# Recognition of a beta flower domain by a nanobody

The target is a 4-fold beta flower domain-containing protein, possibly just one domain of it.

Target sequence: MSFTFYSKIGSPIAYTEDACHIFLFTGKPVAYIDEDSIYNYNGKHLGFFEDGWIEDHDGFYLFFTKTATGGPDRAIQDIGPVKSEKSKIPDKNTKEPKPKKTENKETWSDLKWQQFFV

Starting nanobody: QVQLVESGGGLVQAGGSLRLSCAASGITFSRFSLAWYRQDPGKQRALVARITSLGMTDYDDSVKGRFTISRDNAKNTVHLQMNSLKPEDTAVYYCNADLKPFRLNYWGQGTQVTVSS

The two are predicted to dock like this:
């Protein structure tokens, strides 16, 4: 099963094939999904994932998936590049405590994807 | 194409046992919350048992101590062991798989369980 994470302008930024590990199209593993949360492999909480949307900690949307509903207008999804060979998935460090979720703002984040996937 | 297929239903005398099984194709259960629901004629589906991806279980009060939900991620299956069956357990039972962040929710076609007195 494969899901692509699209930016505000419909650009394919990252994907998952196991509903857990998130890869850039370069094959770099950048994050993993744990229930409603997104963590990097150093254990830092990056944001939330609910209803087809990835949110930052302030409740703004960074990415949508094909199953997203509601929220701000979404651009037409662009065709993704060919997926490069996946790099080795790092060991997971201890997760930081899950932060309290901020009220969803239902609008786009000003963060760029490079600022989100740290 | 995602497909959930239930098996193990049938006719059984009160006090007997059945084991329901649900196998998936087109998805891998490991990240899903899995459940069994029942439906009586003319009523909405009701939760019977649920098991999270981490193995945490929850049961309707009417089946606690008699029913056990379990999952086998390696075989991509979920089971409902139904013991000490009563005529009131008669219903169509449905397998459900849910992955809320992705808005994925799948149902089987159902399997009839009939418990005679």
């Amino acid at each position: 099963m494969s899901f692509t994470f699209y930016s505000k302008i419909g650009s394919p930024i990252a994907y998952t094939e196991d509903a857990c590990h998130i890869f850039l199209f370069t094959g770099k593993p950048v994050a993993y999904i744990d229930e409603d949360s997104i963590y990097n492999y150093n254990g830092k909480h990056l944001g939330f994932f609910e209803d087809g949307w990835i949110e930052d900690h302030d409740g703004f949307y960074l990415f949508f998936t094909k199953t997203a509903t509601g929220g701000p207008d979404r651009a037409i999804q662009d065709i993704g590049p060919v997926k490069s060979e996946k790099s080795k998935i790092p060991d997971k460090n201890t997760k930081e405590p899950k932060p309290k979720k901020t009220e969803n703002k239902e609008t786009w984040s000003d963060l760029k994807w490079q600022q989100f996937f740290v | 194409q995602v497909q959930l297929v239930e098996s193990g239903g049938g006719l059984v005398q009160a006090g007997g046992s059945l084991r329901l099984s649900c196998a998936a194709s087109g998805i891998t259960f490991s990240r899903f919350s899995l459940a069994w629901y029942r439906q009586d004629p003319g009523k909405q589906r009701a939760l019977v048992a649920r098991i999270t991806s981490l193995g945490m279980t929850d049961y309707d009060d009417s089946v606690k101590g008699r029913f056990t939900i379990s999952r086998d991620n390696a075989k991509n299956t979920v089971h409902l062991q139904m013991n000490s069956l009563k005529p009131e357990d008669t219903a169509v039972y449905y397998c459900n798989a849910d992955l809320k962040p992705f808005r994925l929710n799948y149902w089987g076609q159902g399997t009839q369980v009939t418990v005679s007195s």

Numbering is sequential along each chain, with no antibody scheme, and residues are the binder's unless assigned to the target. All structures and effects are computed, with outcomes judged by interface scores rather than experiment.

The starting design meets the target mainly through its CDR3 loop. Phe102 lies against target Phe3, Thr16, Ala19, Ile33 and Phe49, flanked by Pro101 on target Phe49 and Arg103 in a salt bridge with target Asp51. From CDR1, Arg31 hydrogen-bonds to the target backbone.

1. The first mutant combines Leu54→Asn in CDR2 with Leu99→Phe and Pro101→Met in CDR3. The leucines graze target Glu35 and Ala19 respectively, while Pro101 rests on target Phe49 and forms backbone hydrogen bonds with target Asp51 and Gly52. It scores far below the start. Asn54 finds no lasting partner, Phe99 meets target Met1 and Ala19, and Met101 spreads to target Ile33 and Glu35. Phe102 and Arg31 both lose target Ile33, so the added bulk may displace existing contacts.

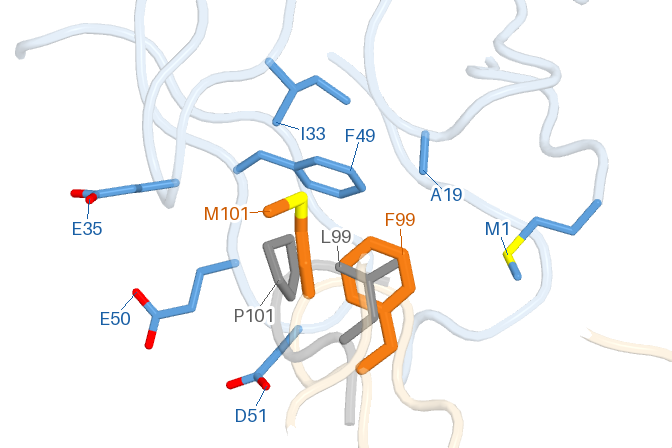
Pro101→Met and Leu99→Phe near target Met1, Ala19, Ile33 and Phe49, with old side chains gray, new ones orange and target residues blue. Throughout, dashed lines are the polar contacts of just the one model drawn; only those that persist from model to model count as bonds in the text.

2. Lys100→Glu, Pro101→Leu and Phe102→Gly replace a lysine that brushes target Asp51, the proline on target Phe49 and the central aromatic ring. The mutant is far inferior by the score, and no reliable pose emerges. Glycine would leave the hydrophobic site empty and glutamate could repel target Asp51, though these effects cannot be separated.

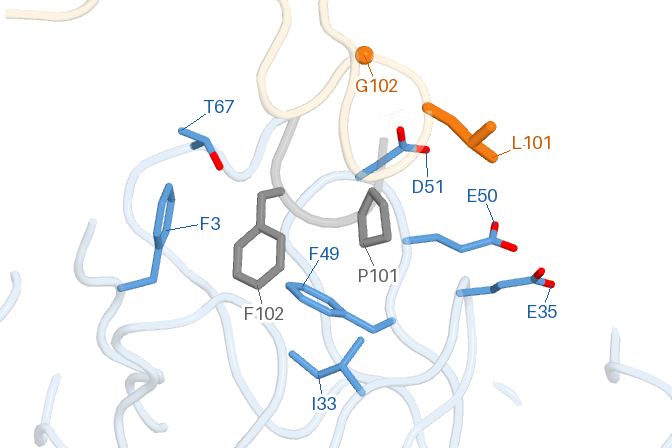
Pro101→Leu and Phe102→Gly, overlaid on the earlier pose, near target Phe3, Ile33 and Phe49.

3. Phe102→Trp alone enlarges the ring lying among target Phe3, Thr16, Ala19, Ile33 and Phe49. The score falls far below that of the start, and the binder's placement becomes uncertain. The indole is probably too large or wrongly shaped for the pocket.

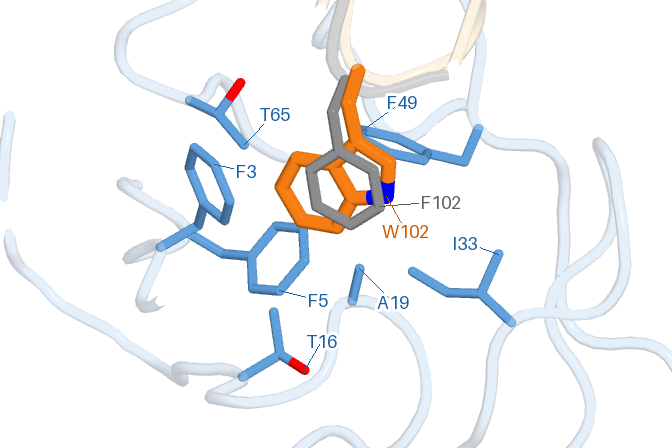
Phe102→Trp amid target Phe3, Phe5, Ile33 and Phe49.

4. Phe102→Tyr adds a hydroxyl to the same ring in the same pocket. This mutant scores far below the start. Tyr102 hydrogen-bonds to the backbone of target Ala19, but it loses target Ile33, and Arg31 gives up its own bond to that backbone. The hydroxyl seems to compete for an occupied partner while disturbing the ring's fit.

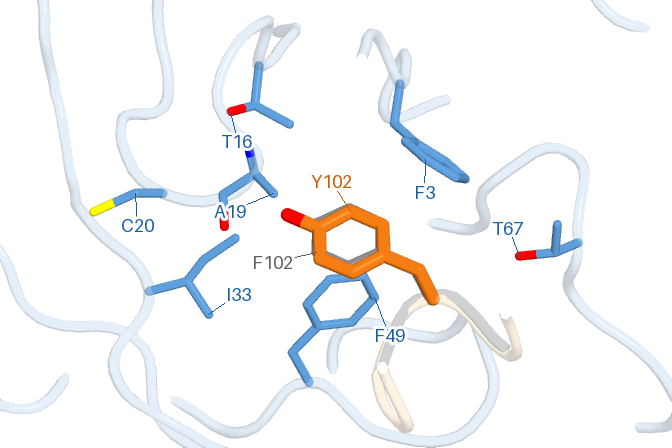
Phe102→Tyr beside target Thr16, Ala19 and Ile33.

5. Arg31→Met replaces a side chain that touches target Ala19 and Cys20 and hydrogen-bonds to the backbone of target Ala19 and Ile33. The score is essentially unchanged, and the swap is not kept. Met31 lies against target Met1, Phe3, Asp18 and Ala19, while Phe102 gains target Phe5 and Thr65. New packing may roughly repay the lost hydrogen bonds.

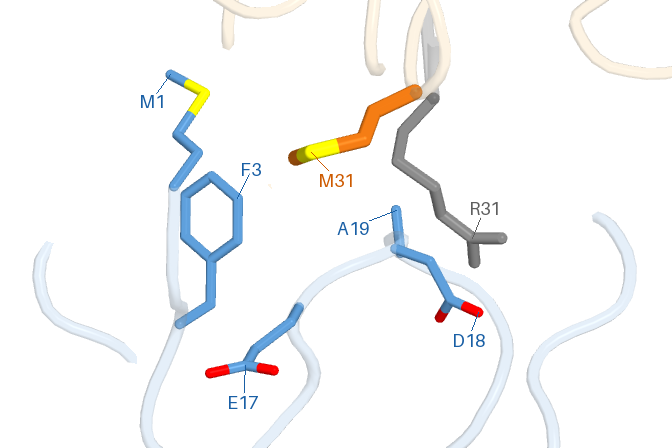
Arg31→Met near target Met1, Phe3, Asp18 and Ala19, with the old binder overlaid on the new pose.

6. Thr28→Pro alters a CDR1 residue with no lasting target contact. The mutant scores above the start and becomes the running best. Pro28 settles against target Met1 and Asp18. Its ring probably supplies a little extra contact surface and may also stiffen the loop.

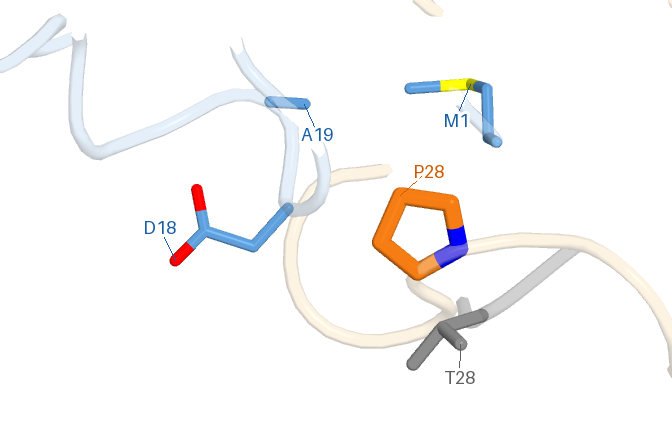
Thr28→Pro beside target Met1, Asp18 and Ala19.

7. Leu99→Pro, Pro101→Glu and Phe102→Trp change the light contact with target Ala19, the proline on target Phe49 and the pocket ring. By the score, the result is far inferior to the running best, and it has no dependable pose. Tryptophan has already had this effect alone, so the other swaps cannot be judged.

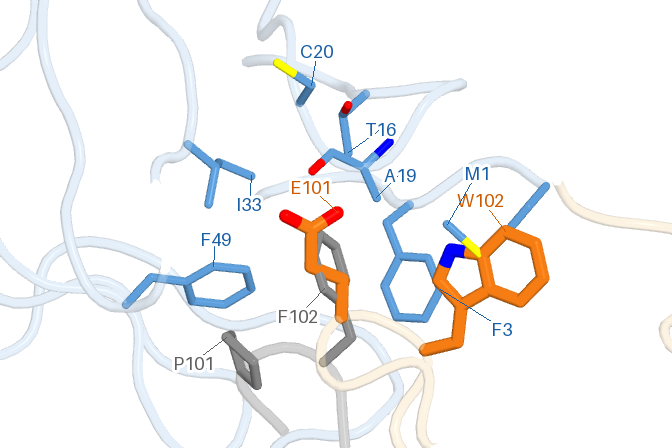
Phe102→Trp and Pro101→Glu, overlaid on the earlier pose, near target Phe3, Ile33 and Phe49.

8. Met56→Ile changes a CDR2 residue that makes no sustained contact with the target. It scores about level with the running best and is not carried forward. Isoleucine also stays clear of the target, which likely explains the indifference.

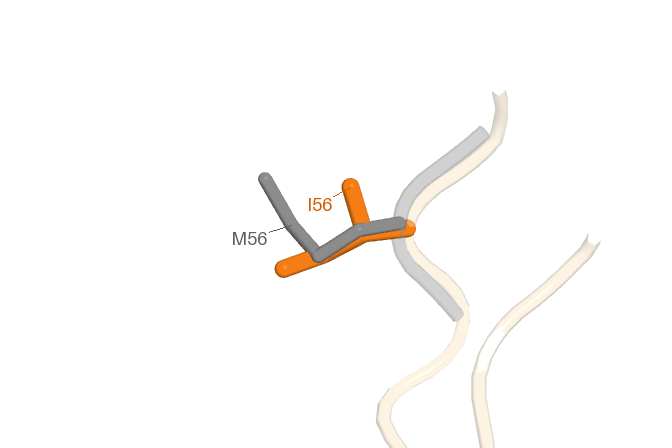
Met56→Ile, with no target residue near enough to be drawn.

9. Arg31→Met returns, now with Leu54→Ser and Leu99→Asn. The arginine bonds to the backbone of target Ala19 and Ile33, and the leucines skim target Glu35 and Ala19. This mutant is superior by the score, and all three swaps enter the running best. Met31 now covers target Ala19, Cys20 and Ile33, Ser54 hydrogen-bonds to target Glu35, and Asn99 has no stable partner. Phe102 again reaches target Phe5 and Thr65, and Pro101 regains a backbone bond to target Asp51. Serine plausibly suits a carboxylate better than leucine does, but the credit belongs to the combination.

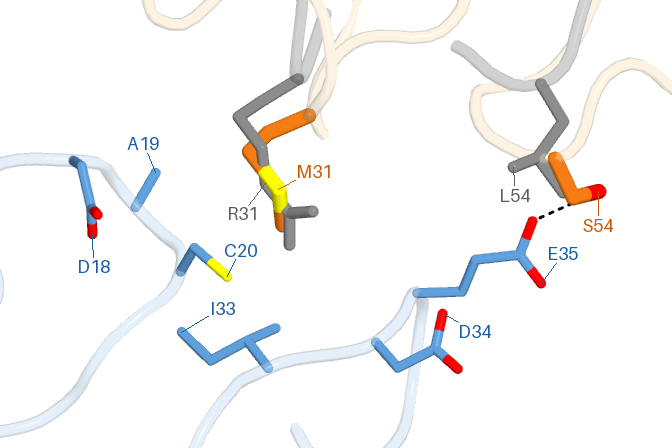
Arg31→Met and Leu54→Ser near target Ala19, Cys20, Ile33 and Glu35.

10. Phe102→Ile, Leu104→Lys and Tyr106→Trp alter the pocket ring, a leucine lying on target Met1 and Phe3, and a tyrosine at the edge of target Met1. The mutant scores far below the running best and cannot be placed with confidence. Isoleucine may fill the pocket poorly, and lysine would bring charge onto a nonpolar patch.

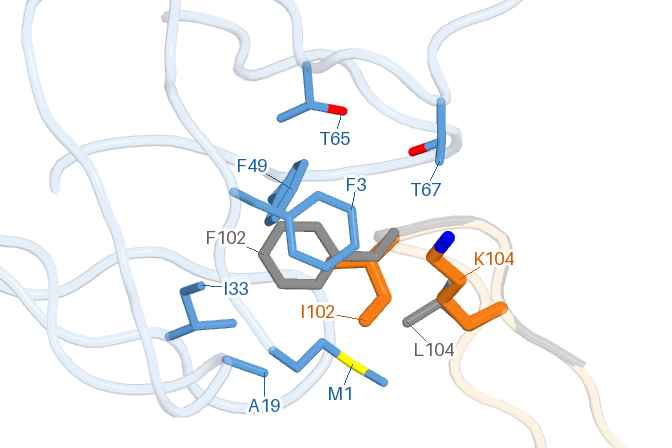
Phe102→Ile and Leu104→Lys, overlaid on the earlier pose, near target Met1, Phe3 and Phe49.

11. Pro28→Ile accompanies two reversions, Met31→Arg and Asn99→Leu. Pro28 touches target Met1 and Asp18, Met31 covers target Ala19, Cys20 and Ile33, and Asn99 is free of the target. The combination is inferior by the score. Ile28 keeps proline's partners and Arg31 recovers its hydrogen bonds, but Phe102 loses target Phe5 and Thr65, and Pro101 its bond to target Asp51. A less snug CDR3 may be the cost, though no swap is isolated.

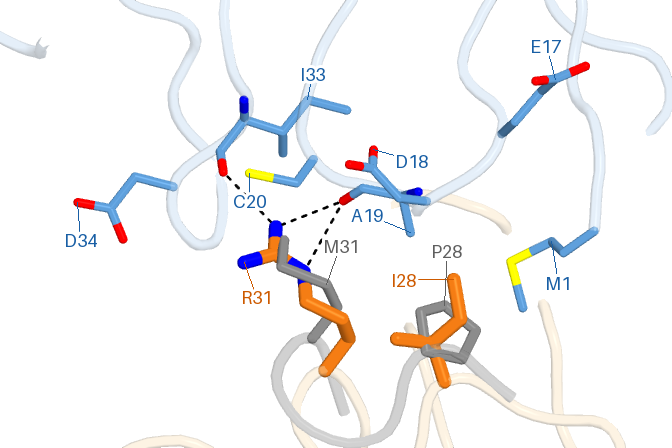
Met31→Arg and Pro28→Ile near target Met1, Asp18, Ala19 and Ile33.

12. Pro101→Arg, Phe102→Leu and Arg103→Lys replace the proline on target Phe49, the pocket ring, and an arginine lying along target Asp51, Thr67 and Thr69. The score drops far below the running best, with no trustworthy pose. Changing all three neighbours may cost the loop both its shape and its anchor.

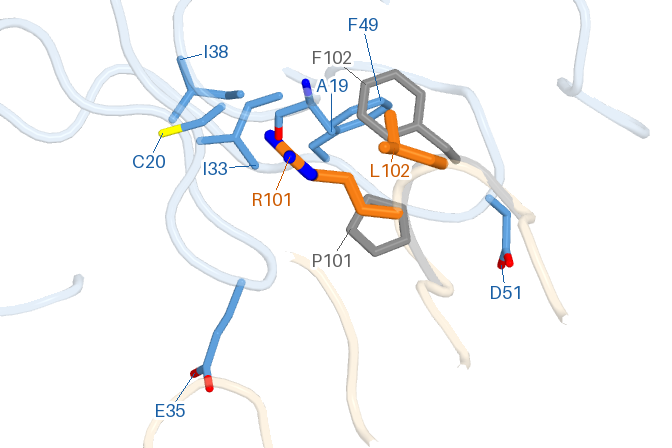
Phe102→Leu and Pro101→Arg, overlaid on the earlier pose, near target Ile33, Phe49 and Asp51.

13. The same residues, with the same contacts, undergo Pro101→Asn, Phe102→Leu and Arg103→Ile. The mutant is far inferior by the score. Asn101 bonds to the backbone of target Glu35 but loses the bond to target Asp51, Leu102 packs only against target Phe3 and Phe49, and Ile103 lacks arginine's bond to the backbone of target Thr67. One new hydrogen bond apparently cannot offset these losses.

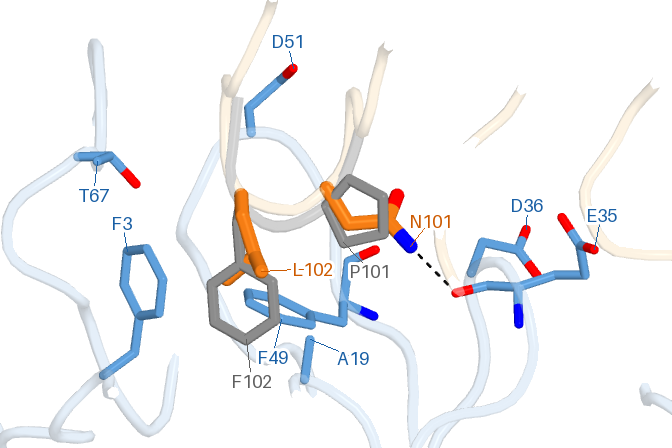
Phe102→Leu and Pro101→Asn near target Phe3, Glu35, Phe49 and Asp51.

14. Phe102→Leu now stands alone, replacing the ring that spans the pocket from target Phe3 and Phe5 to Phe49 and Thr65. It scores below the running best. Leucine retains target Phe3, Ala19 and Phe49 but misses Phe5, Thr16, Ile33 and Thr65, suggesting an underfilled site. The steeper falls of the two preceding mutants therefore probably also involve positions 101 or 103.

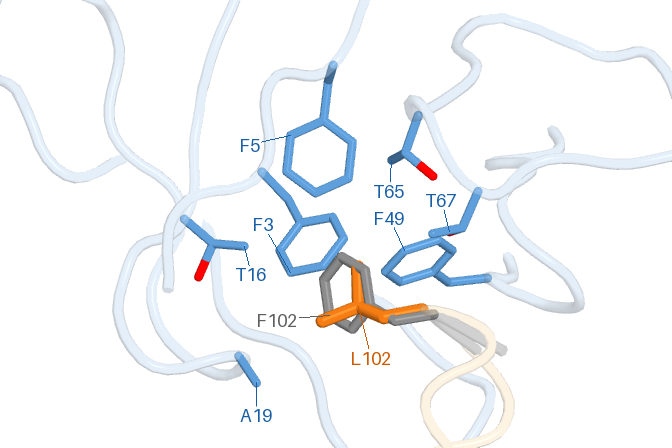
Phe102→Leu amid target Phe3, Phe5, Ala19, Phe49 and Thr65.

15. This mutant carries Pro28→Ile, Lys100→Arg and Arg103→Asn. Pro28 touches target Met1 and Asp18, Lys100 by now forms a salt bridge with target Asp51, and Arg103 lies along target Asp51, Thr67 and Thr69. It scores far below the running best. Ile28 keeps its predecessor's partners, Arg100 keeps the salt bridge, and Asn103 hydrogen-bonds to target Thr67 and Thr69. However, Met31 loses target Cys20 and Ile33, and Ser54 loses target Glu35. The binder may have shifted, since the local contacts do not explain the fall.

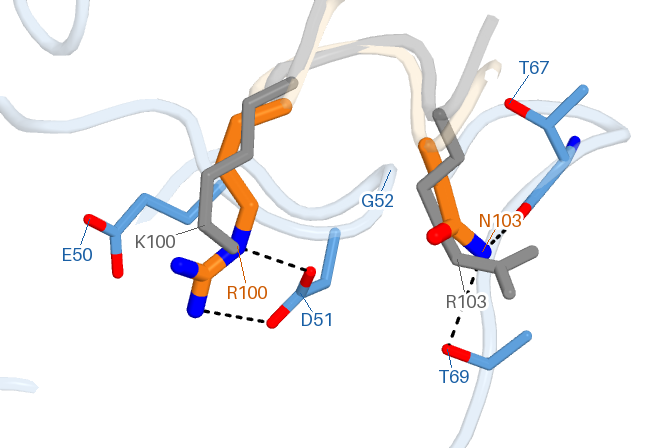
Arg103→Asn and Lys100→Arg near target Asp51, Thr67 and Thr69.

16. Ser53→Asn and Ser54→His replace two hydrogen-bond donors to target Glu35, while Arg103→Thr shortens the side chain along target Asp51, Thr67 and Thr69. By the score, the mutant is inferior to the running best. His54 bonds to target Asp34 and leans on Glu35, but Asn53 and Thr103 make only glancing contacts. Lost hydrogen bonds at both sites are a likely cause.

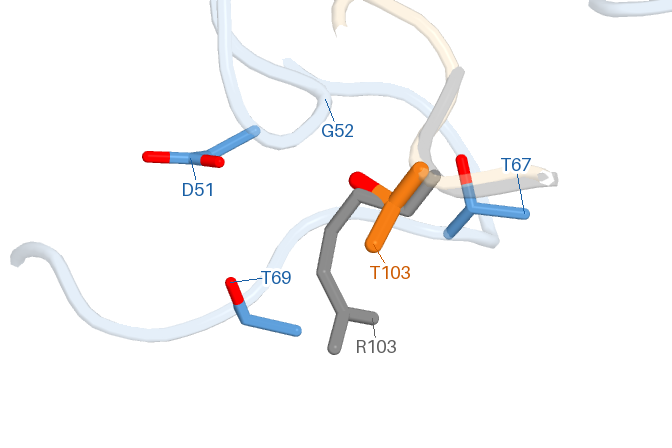
Arg103→Thr near target Asp51, Gly52, Thr67 and Thr69.

The best design overall is mutant 9, carrying Thr28→Pro, Arg31→Met, Leu54→Ser and Leu99→Asn. It scores far above the start, and its interface is predicted with confidence.

Final sequence: QVQLVESGGGLVQAGGSLRLSCAASGIPFSMFSLAWYRQDPGKQRALVARITSSGMTDYDDSVKGRFTISRDNAKNTVHLQMNSLKPEDTAVYYCNADNKPFRLNYWGQGTQVTVSS

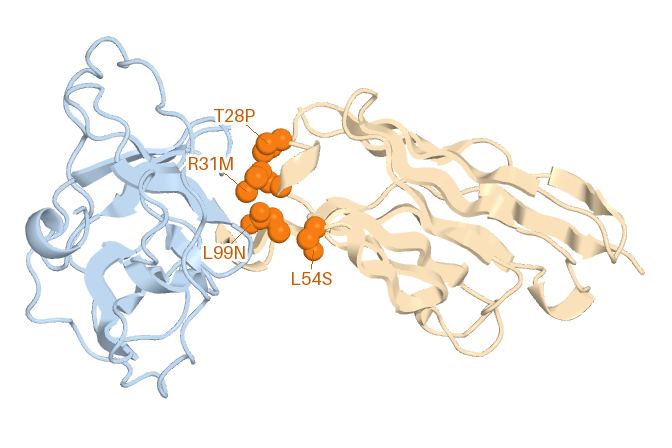
The final complex, with the target pale blue, the binder pale orange and side chains that differ from the start as orange spheres.

The predictions favor, above all, phenylalanine at binder position 102, filling the largely hydrophobic pocket of target Phe3, Phe5, Thr16, Ala19, Ile33, Phe49 and Thr65. Larger, hydroxylated and smaller side chains all score lower there. They also favor keeping its neighbours, although these are changed only in combinations: Lys100 paired with target Asp51, Pro101 on target Phe49, the long Arg103 along target Thr67, and nonpolar Leu104 on target Met1 and Phe3.

At the rim, the preferred design places proline at 28 against target Met1 and Asp18, and small hydroxyl side chains at 53 and 54 facing target Glu35. Met31 is favored only together with Ser54 and Asn99. The predictions argue against reshaping the CDR3 tip, or adding bulk and hydrogen bonds that displace contacts already in place.